User: How does this 64-residue minibinder sit on its target, the preprotein translocase subunit SecB from Bacteroidales?

Target: MAENNDNIQIRLTSVNEVSFMMSPGKVGDNVKPDAIQIGFSTQIQPDVDNDIFNMIFGTRYELDGDVVLESIYKFEFEVKDLRQFIVNNNQNITVKHIMPHLLNVAVGTMRGILVVKTAGTNFSKYPLPMIDVNQLNSNLSTQK

Starting design: MLKFKDLIQKIEENASEIEKFAQEVIKDAFGSEWEALDARAKGYKDGSITITLEFMRPYKESDQ

Backbone model:
Amino acid sequence: MAENNDNIQIRLTSVNEVSFMMSPGKVGDNVKPDAIQIGFSTQIQPDVDNDIFNMIFGTRYELDGDVVLESIYKFEFEVKDLRQFIVNNNQNITVKHIMPHLLNVAVGTMRGILVVKTAGTNFSKYPLPMIDVNQLNSNLSTQK
Amino acid sequence: MLKFKDLIQKIEENASEIEKFAQEVIKDAFGSEWEALDARAKGYKDGSITITLEFMRPYKESDQ
């Protein structure tokens, strides 16, 4: 009976570009890091009947009030028994336990995409920020 | 498209749990220094949902 909390099975089944925009001429050679605003967006659409978790994940860089880079990708995850992680009637909707894992995959994948997409521009100086490993380590500790 | 009133009712019925979930996800995955610009859920009369999270901060030298 204890295996339900430790039995999270996630597969990344597809990653597809939704849109990409970059204005390299707006990021000069001497832009200070803190002049850049970096943001993330995620739109999730769980499909519990098919064990599919759709995530439209975006990142953007802003400078001087302008969006100078925006990258949006659709991630499709297969999550075994997805219904158990969605709390999960019309009156109380939350997603339990899996979102940090899914976001970690999405951010890591986006970081790799941006390495390729921004090569040869000044954007390559500003990789995506790192995930907070302390929270991930806490989750791993409770598995024992 | 469903009636606007029905959409608002469904959002209100779930808003506090979804906002709490969104804040926990941001904190858990990205850290407490990120500011949520948006944390919303949209419910539809057919029972489908979407959840939107948007958050931002200044880029830091330590991110390099």

Expert: The structures and binding changes here are all computed predictions, not experimental observations. The binder's second strand pairs with a target strand: binder Ile51, Leu53, Phe55 and Arg57 form backbone hydrogen bonds with target Ile44, Thr42, Phe40 and Ile38, respectively. From the binder's second helix, Phe21, Val25 and Phe30 cover a hydrophobic surface that includes target Val95, Met99 and Leu103. In the binder's tail, Tyr59 nestles among target Pro33, Ile36, Ile38, Tyr61 and Tyr126 and hydrogen-bonds to the backbone of target Pro127.

User: What does p.Glu54Ile/p.Tyr59Asp do to the binder?

Expert: The modelled interaction gets much weaker. Isoleucine cannot keep binder Glu54's salt bridge to target Arg60, and aspartate puts a small charged group where binder Tyr59 had largely nonpolar neighbours. Either could hurt, but the mutant cannot be placed reliably.

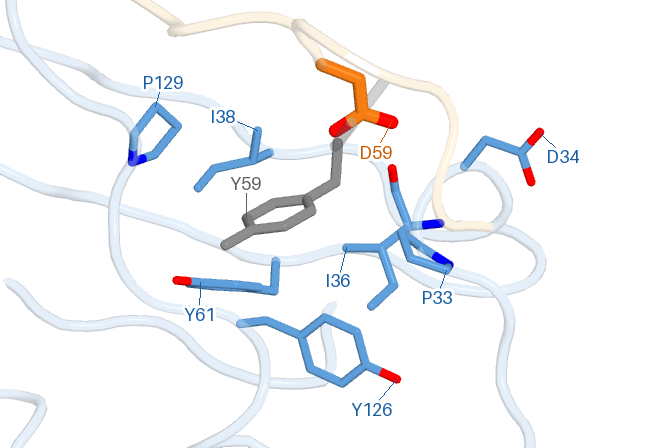
Binder p.Tyr59Asp is overlaid on the earlier pose, old side chain gray and new orange, with target residues including Pro33, Ile36 and Tyr126 in blue. In every panel, a dashed line is a polar contact in that particular model; some don't hold up in repeat predictions, and the text doesn't count them.

User: What about p.Glu13His/p.Phe55Met/p.Arg57Glu/p.Tyr59Phe?

Expert: This gives a far weaker modelled interaction, with an uncertain pose. Beforehand, binder Phe55 rests on target Phe40 and binder Arg57 on target Pro129, while binder Glu13 has no stable partner. Phenylalanine at 59 keeps the ring without its hydrogen-bonding hydroxyl, one possible cost among several.

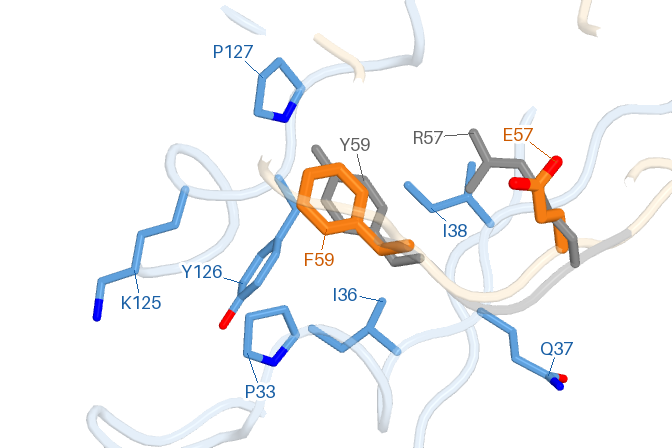
Binder p.Tyr59Phe/p.Arg57Glu is shown with target Ile36, Ile38, Tyr126 and Pro127.

User: And p.Ile49Phe/p.Ile51Leu/p.Met56Gln/p.Gln64Asn?

Expert: The modelled interaction is essentially unchanged, so the start remains the running best. Binder positions 49, 51 and 64 keep their partners. Binder Gln56 trades methionine's broad packing for a hydrogen bond to target Arg60, and binder Thr52 gains one to target Gln43, so gains and losses may cancel.

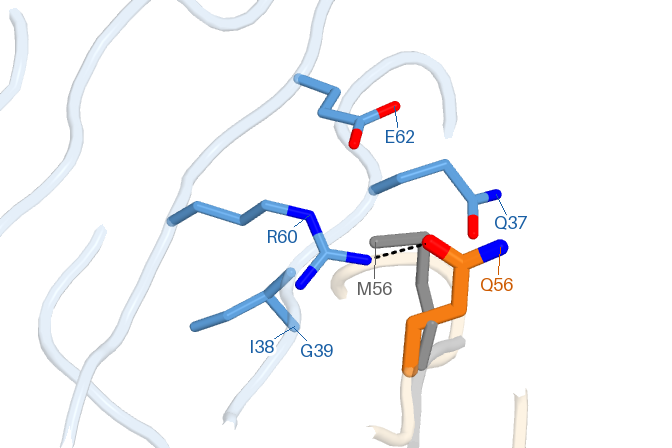
Binder p.Met56Gln appears beside target Gln37, Arg60 and Glu62.

User: What happens with p.Glu54Asp/p.Arg57Tyr?

Expert: The modelled interaction gets weaker. The shorter aspartate may reach target Arg60 less easily, and tyrosine may fit less well than binder Arg57 against target Pro129. Without a dependable pose, both ideas are tentative.

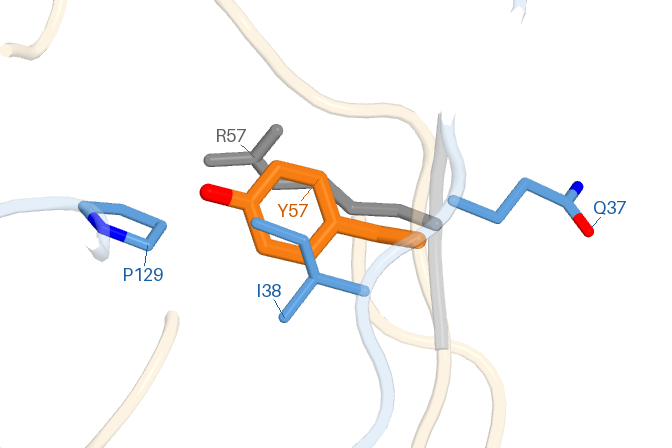
Binder p.Arg57Tyr is drawn with target Gln37, Ile38 and Pro129.

User: How does p.Leu53Ile/p.Met56Glu fare?

Expert: The modelled interaction gets stronger, and this mutant becomes the running best. Binder Ile53 keeps the pairing with target Thr42, and its beta-branched side chain generally suits a strand. Binder Glu56 takes over the salt bridge to target Arg60 from binder Glu54, despite lying near the negative target Glu62. Either mutation could supply the gain.

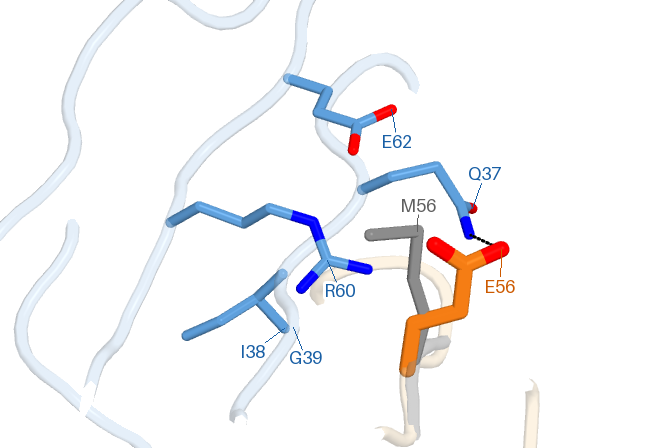
Binder p.Met56Glu is shown near target Gln37, Arg60 and Glu62.

User: What does p.Leu7Ala/p.Trp34Val do on that background?

Expert: It weakens the modelled interaction. Binder Leu7 touches target Val87, and binder Trp34 covers target Ile38, Phe40 and Pro129. Neither smaller replacement holds a contact, and binder Ala29 and Phe30 lose target Leu103, suggesting that less hydrophobic surface is buried.

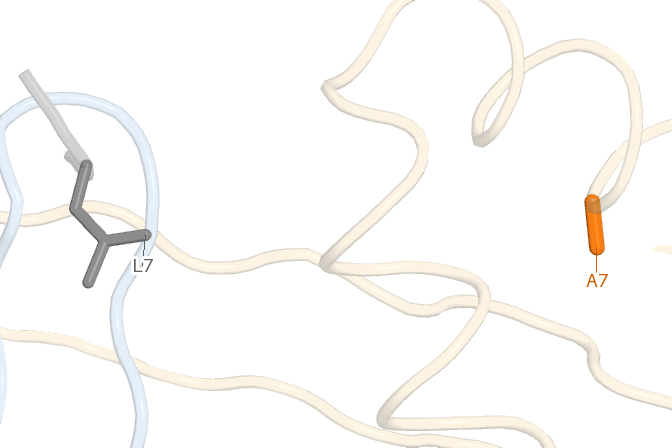
Binder p.Leu7Ala is shown with the old binder overlaid on the new pose and no target residue near enough to draw.

User: And p.Leu7Asn/p.Val25Met/p.Glu54Gln/p.Asp63Leu?

Expert: A much weaker modelled interaction results. In the running best, binder Leu7 meets target Val87, binder Val25 meets target Lys96 and Met99, and binder Glu54 and Asp63 touch target Ser41 and Pro129, respectively. Polarity at 7 or extra length at 25 could disturb the packing, but the mutant's placement is unresolved.

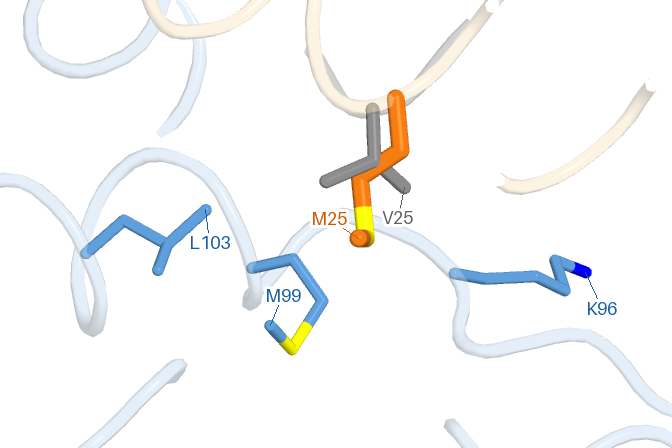
Binder p.Val25Met appears with target Lys96, Met99 and Leu103.

User: What comes of p.Ala29Ile/p.Phe30Leu/p.Leu37Ala/p.Tyr59Arg?

Expert: The modelled interaction weakens sharply. The binder gives up Tyr59's ring and that of Phe30, which lies against target Phe40, Leu103, Val107 and Ile131. Binder position 29 grows beside target Pro100, while binder Leu37 only grazes target Arg60 to begin with. Lost aromatic packing is a plausible cause, though no reliable pose confirms it.

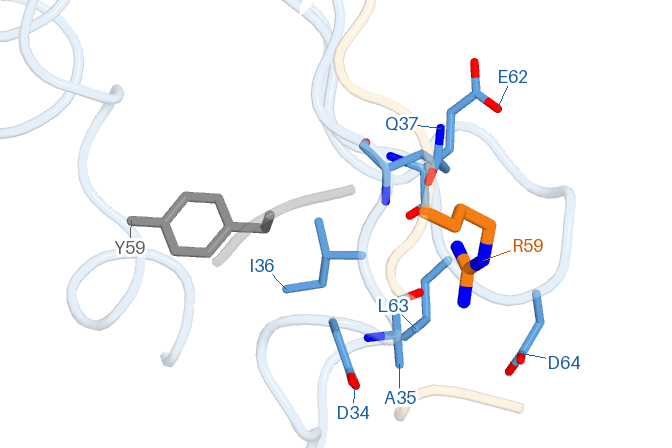
Binder p.Tyr59Arg is overlaid on the earlier pose, with target Asp34, Ile36, Glu62 and Asp64.

User: How about p.Ala29Ser/p.Ile53Leu/p.Glu56Met/p.Gln64Ile?

Expert: The modelled interaction gets weaker. Binder positions 53 and 56 revert, probably giving back their earlier gain. Binder Ser29 leaves target Pro100 and Leu103 for Leu136, and binder Ile64 touches target Pro33 instead of bonding to the backbone of target Lys125. The pose also shifts, separating binder Phe21 and Val25 from target Val95 and Met99.

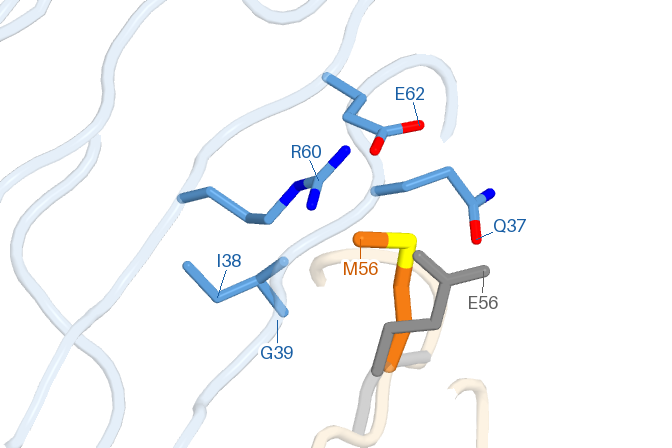
Binder p.Glu56Met is drawn beside target Gln37, Arg60 and Glu62.

User: What is the effect of p.Glu17Leu/p.Thr50Ser?

Expert: This pair strengthens the modelled interaction and joins the running best. Binder Glu17 has no lasting partner at this stage, whereas leucine reaches target Gln91 and Ile93. Binder Ile18 also gains target Ile93, and binder Phe21 adds target Ile44 and Thr94. Binder position 50 switches from target Gln43 to Gln45. Closer hydrophobic packing of the helix may explain the gain, but neither mutation is tested alone.

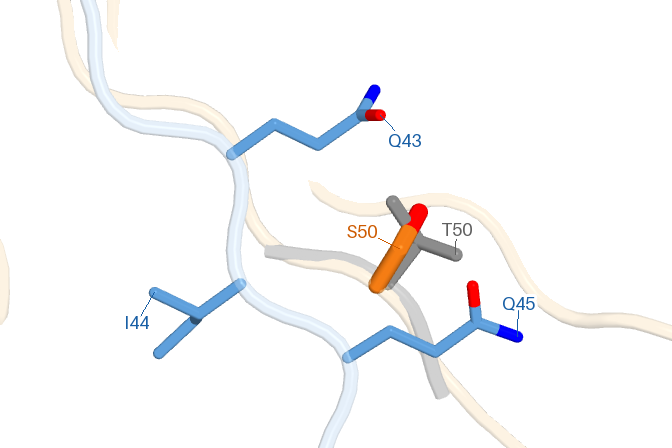
Binder p.Thr50Ser is shown with target Gln43, Ile44 and Gln45.

User: And p.Ile11Leu/p.Asn14Asp?

Expert: Here the modelled interaction is weaker. Binder position 11 has no regular partner either way, and position 14 loses only a faint touch on target Ile93. The effect may be indirect, since binder Leu17, Ile18 and Phe21 lose target Gln91, Ile93 and Ile44, respectively.

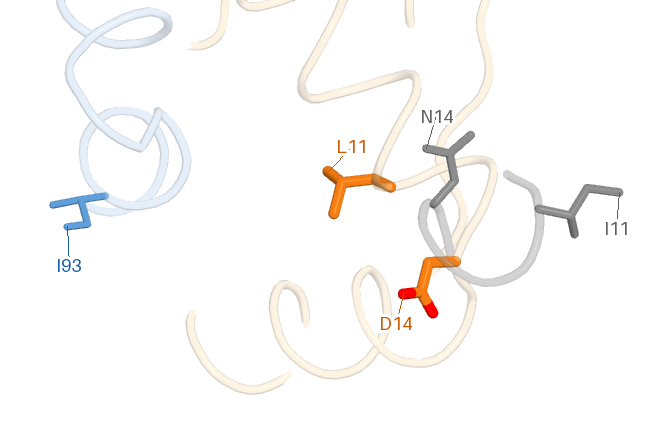
Binder p.Ile11Leu/p.Asn14Asp appears with target Ile93.

User: What does p.Thr52Asn/p.Glu61Ser change?

Expert: It makes the modelled interaction far weaker. Binder Thr52's hydrogen bond to target Gln43 fades to a glancing contact, as does binder Glu61's packing against target Pro33. Asparagine also tends to suit strands less well than threonine, which may add to the cost.

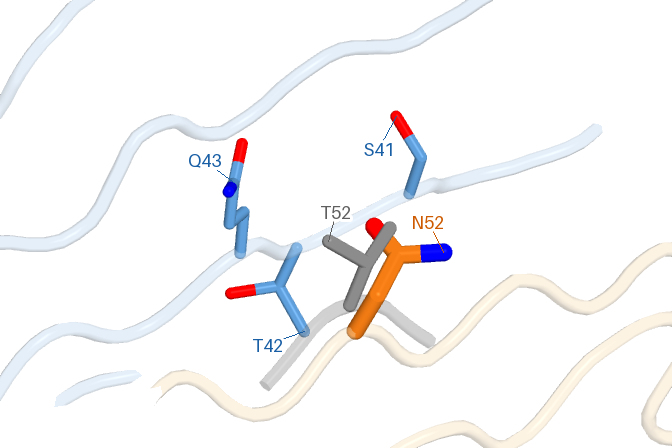
Binder p.Thr52Asn is drawn with target Ser41, Thr42 and Gln43.

User: How does p.Ile18Met/p.Ile49Val compare?

Expert: The modelled interaction becomes much weaker. Binder Met18 loses isoleucine's contact with target Ile93, while position 49 stays marginal. Binder Phe21 and Ile53 also lose packing against target Ile44 and Thr42. These modest changes do not fully explain so large a drop.

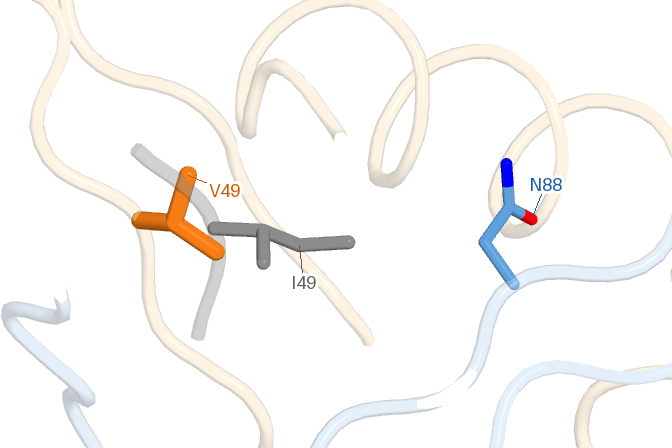
Binder p.Ile49Val is shown near target Asn88.

User: What about p.Leu17Phe/p.Asp63Asn?

Expert: The modelled interaction is greatly weakened. A rigid ring may not fit where binder Leu17 meets target Gln91 and Ile93, and binder position 63 loses its charge beside target Pro129. The pose is too uncertain to show the new contacts.

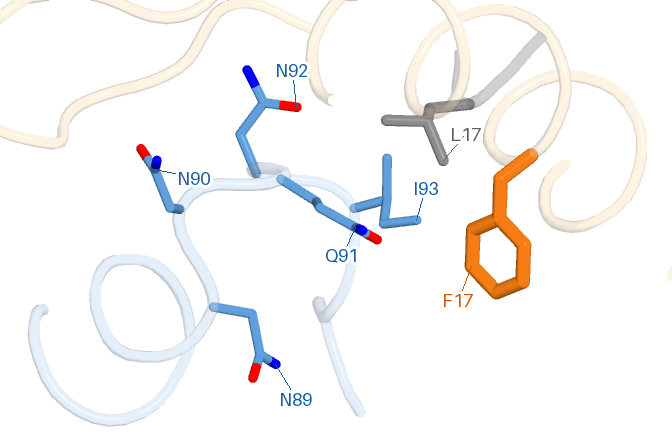
Binder p.Leu17Phe appears beside target Gln91, Asn92 and Ile93.

User: And p.Leu17Lys/p.Ala29Ile/p.Glu54Tyr/p.Arg57Lys?

Expert: This mutant has a far weaker modelled interaction. Binder Lys17 loses target Gln91 and Ile93, binder Ile18 and Phe21 shed contacts too, and binder Ile29 keeps target Leu103 but not Pro100. Binder positions 54 and 57 retain their partners, which suggests the trouble lies in the helix.

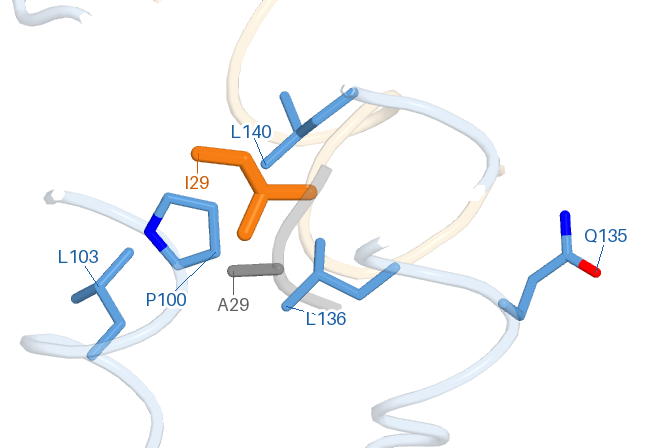
Binder p.Ala29Ile is drawn with target Pro100, Leu103 and Leu136.

User: What happens with p.Leu7Ile/p.Asn14Asp/p.Ala36Leu/p.Ile49Ala?

Expert: The modelled interaction gets stronger, and all four mutations enter the running best. The binder's first helix engages: Ile7 meets target Asn88 and Ile93, binder Phe4 gains target Pro46 and Ile86, and binder Ile11 gains target Ile93 as binder Ile18 loses it. Binder Ala49 only brushes the target and may leave room for that helix. Binder Asp14 and Leu36 have no stable partners. Asp14 also occurs in a weaker mutant, as does a smaller residue at 49, so the combination probably matters.

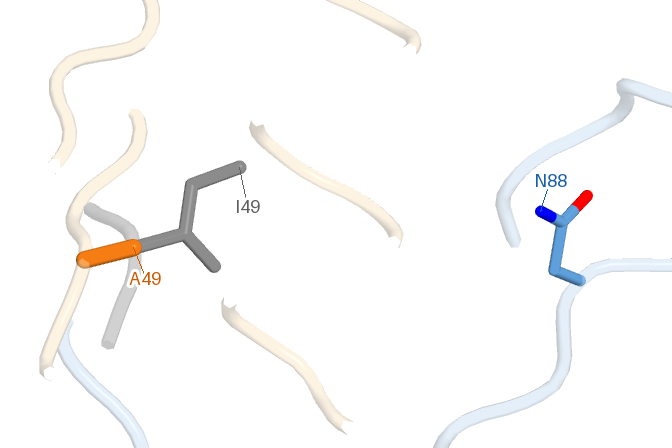
Binder p.Ile49Ala is shown near target Asn88.

User: How does p.Lys10Tyr/p.Phe55Asn/p.Arg57Gln/p.Lys60Val fare?

Expert: The modelled interaction gets much weaker. Binder Lys10 and Lys60 only skim target Asn88 and Pro33, whereas binder Phe55 and Arg57 rest against target Phe40 and Pro129. Replacing those strand residues seems the likelier cause, although the mutant has no trustworthy placement.

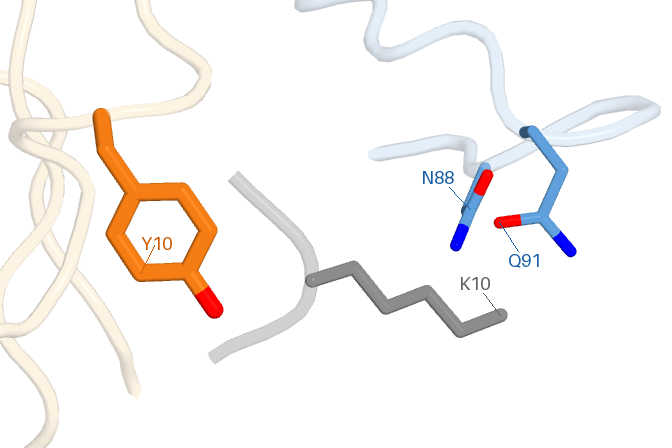
Binder p.Lys10Tyr is overlaid on the earlier pose, with target Asn88 and Gln91.

User: Which design is best overall?

Expert: It carries p.Leu7Ile/p.Asn14Asp/p.Glu17Leu/p.Ala36Leu/p.Ile49Ala/p.Thr50Ser/p.Leu53Ile/p.Met56Glu. Its modelled interaction is far stronger than the starting design's, and its interface is confidently predicted.

Final design: MLKFKDIIQKIEEDASLIEKFAQEVIKDAFGSEWELLDARAKGYKDGSASITIEFERPYKESDQ

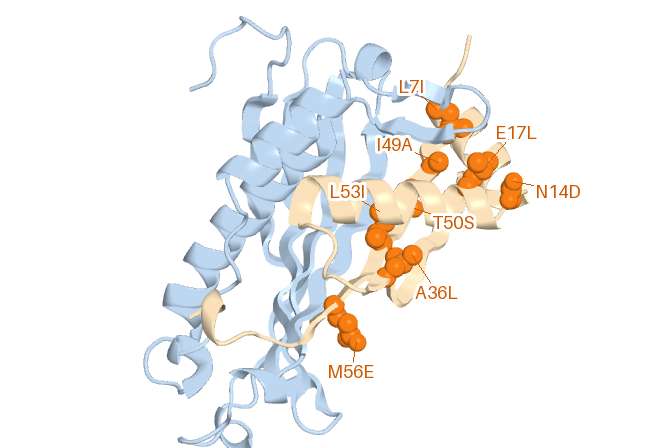
The whole final complex shows the target in pale blue and the binder in pale orange, with side chains that differ from the start as orange spheres.

User: What does this target want from a binder?

Expert: The predictions favor a binder strand paired with target Ile38 through Ile44, carrying hydrophobic Ile51, Ile53 and Phe55, Thr52 for a hydrogen bond to target Gln43, and Arg57 against target Pro129. Glutamate fits at binder position 56, though in the final design it bonds to target Gln37 rather than Arg60. Binder Tyr59 supplies both a ring and a hydroxyl beyond the strand's end.

They also favor broad hydrophobic cover: aromatic binder Phe21, Phe30 and Trp34, compact Val25 and Ala29 near target Met99 and Pro100, and aliphatic binder Ile7, Ile11 and Leu17 around target Gln91 and Ile93. Since mutations always come in groups, individual preferences remain inferences. With that caution, the predictions argue against replacing binder Tyr59 or Arg57, removing the rings at 30, 34 or 55, putting asparagine at 52, or placing a charge or an aromatic ring at 17.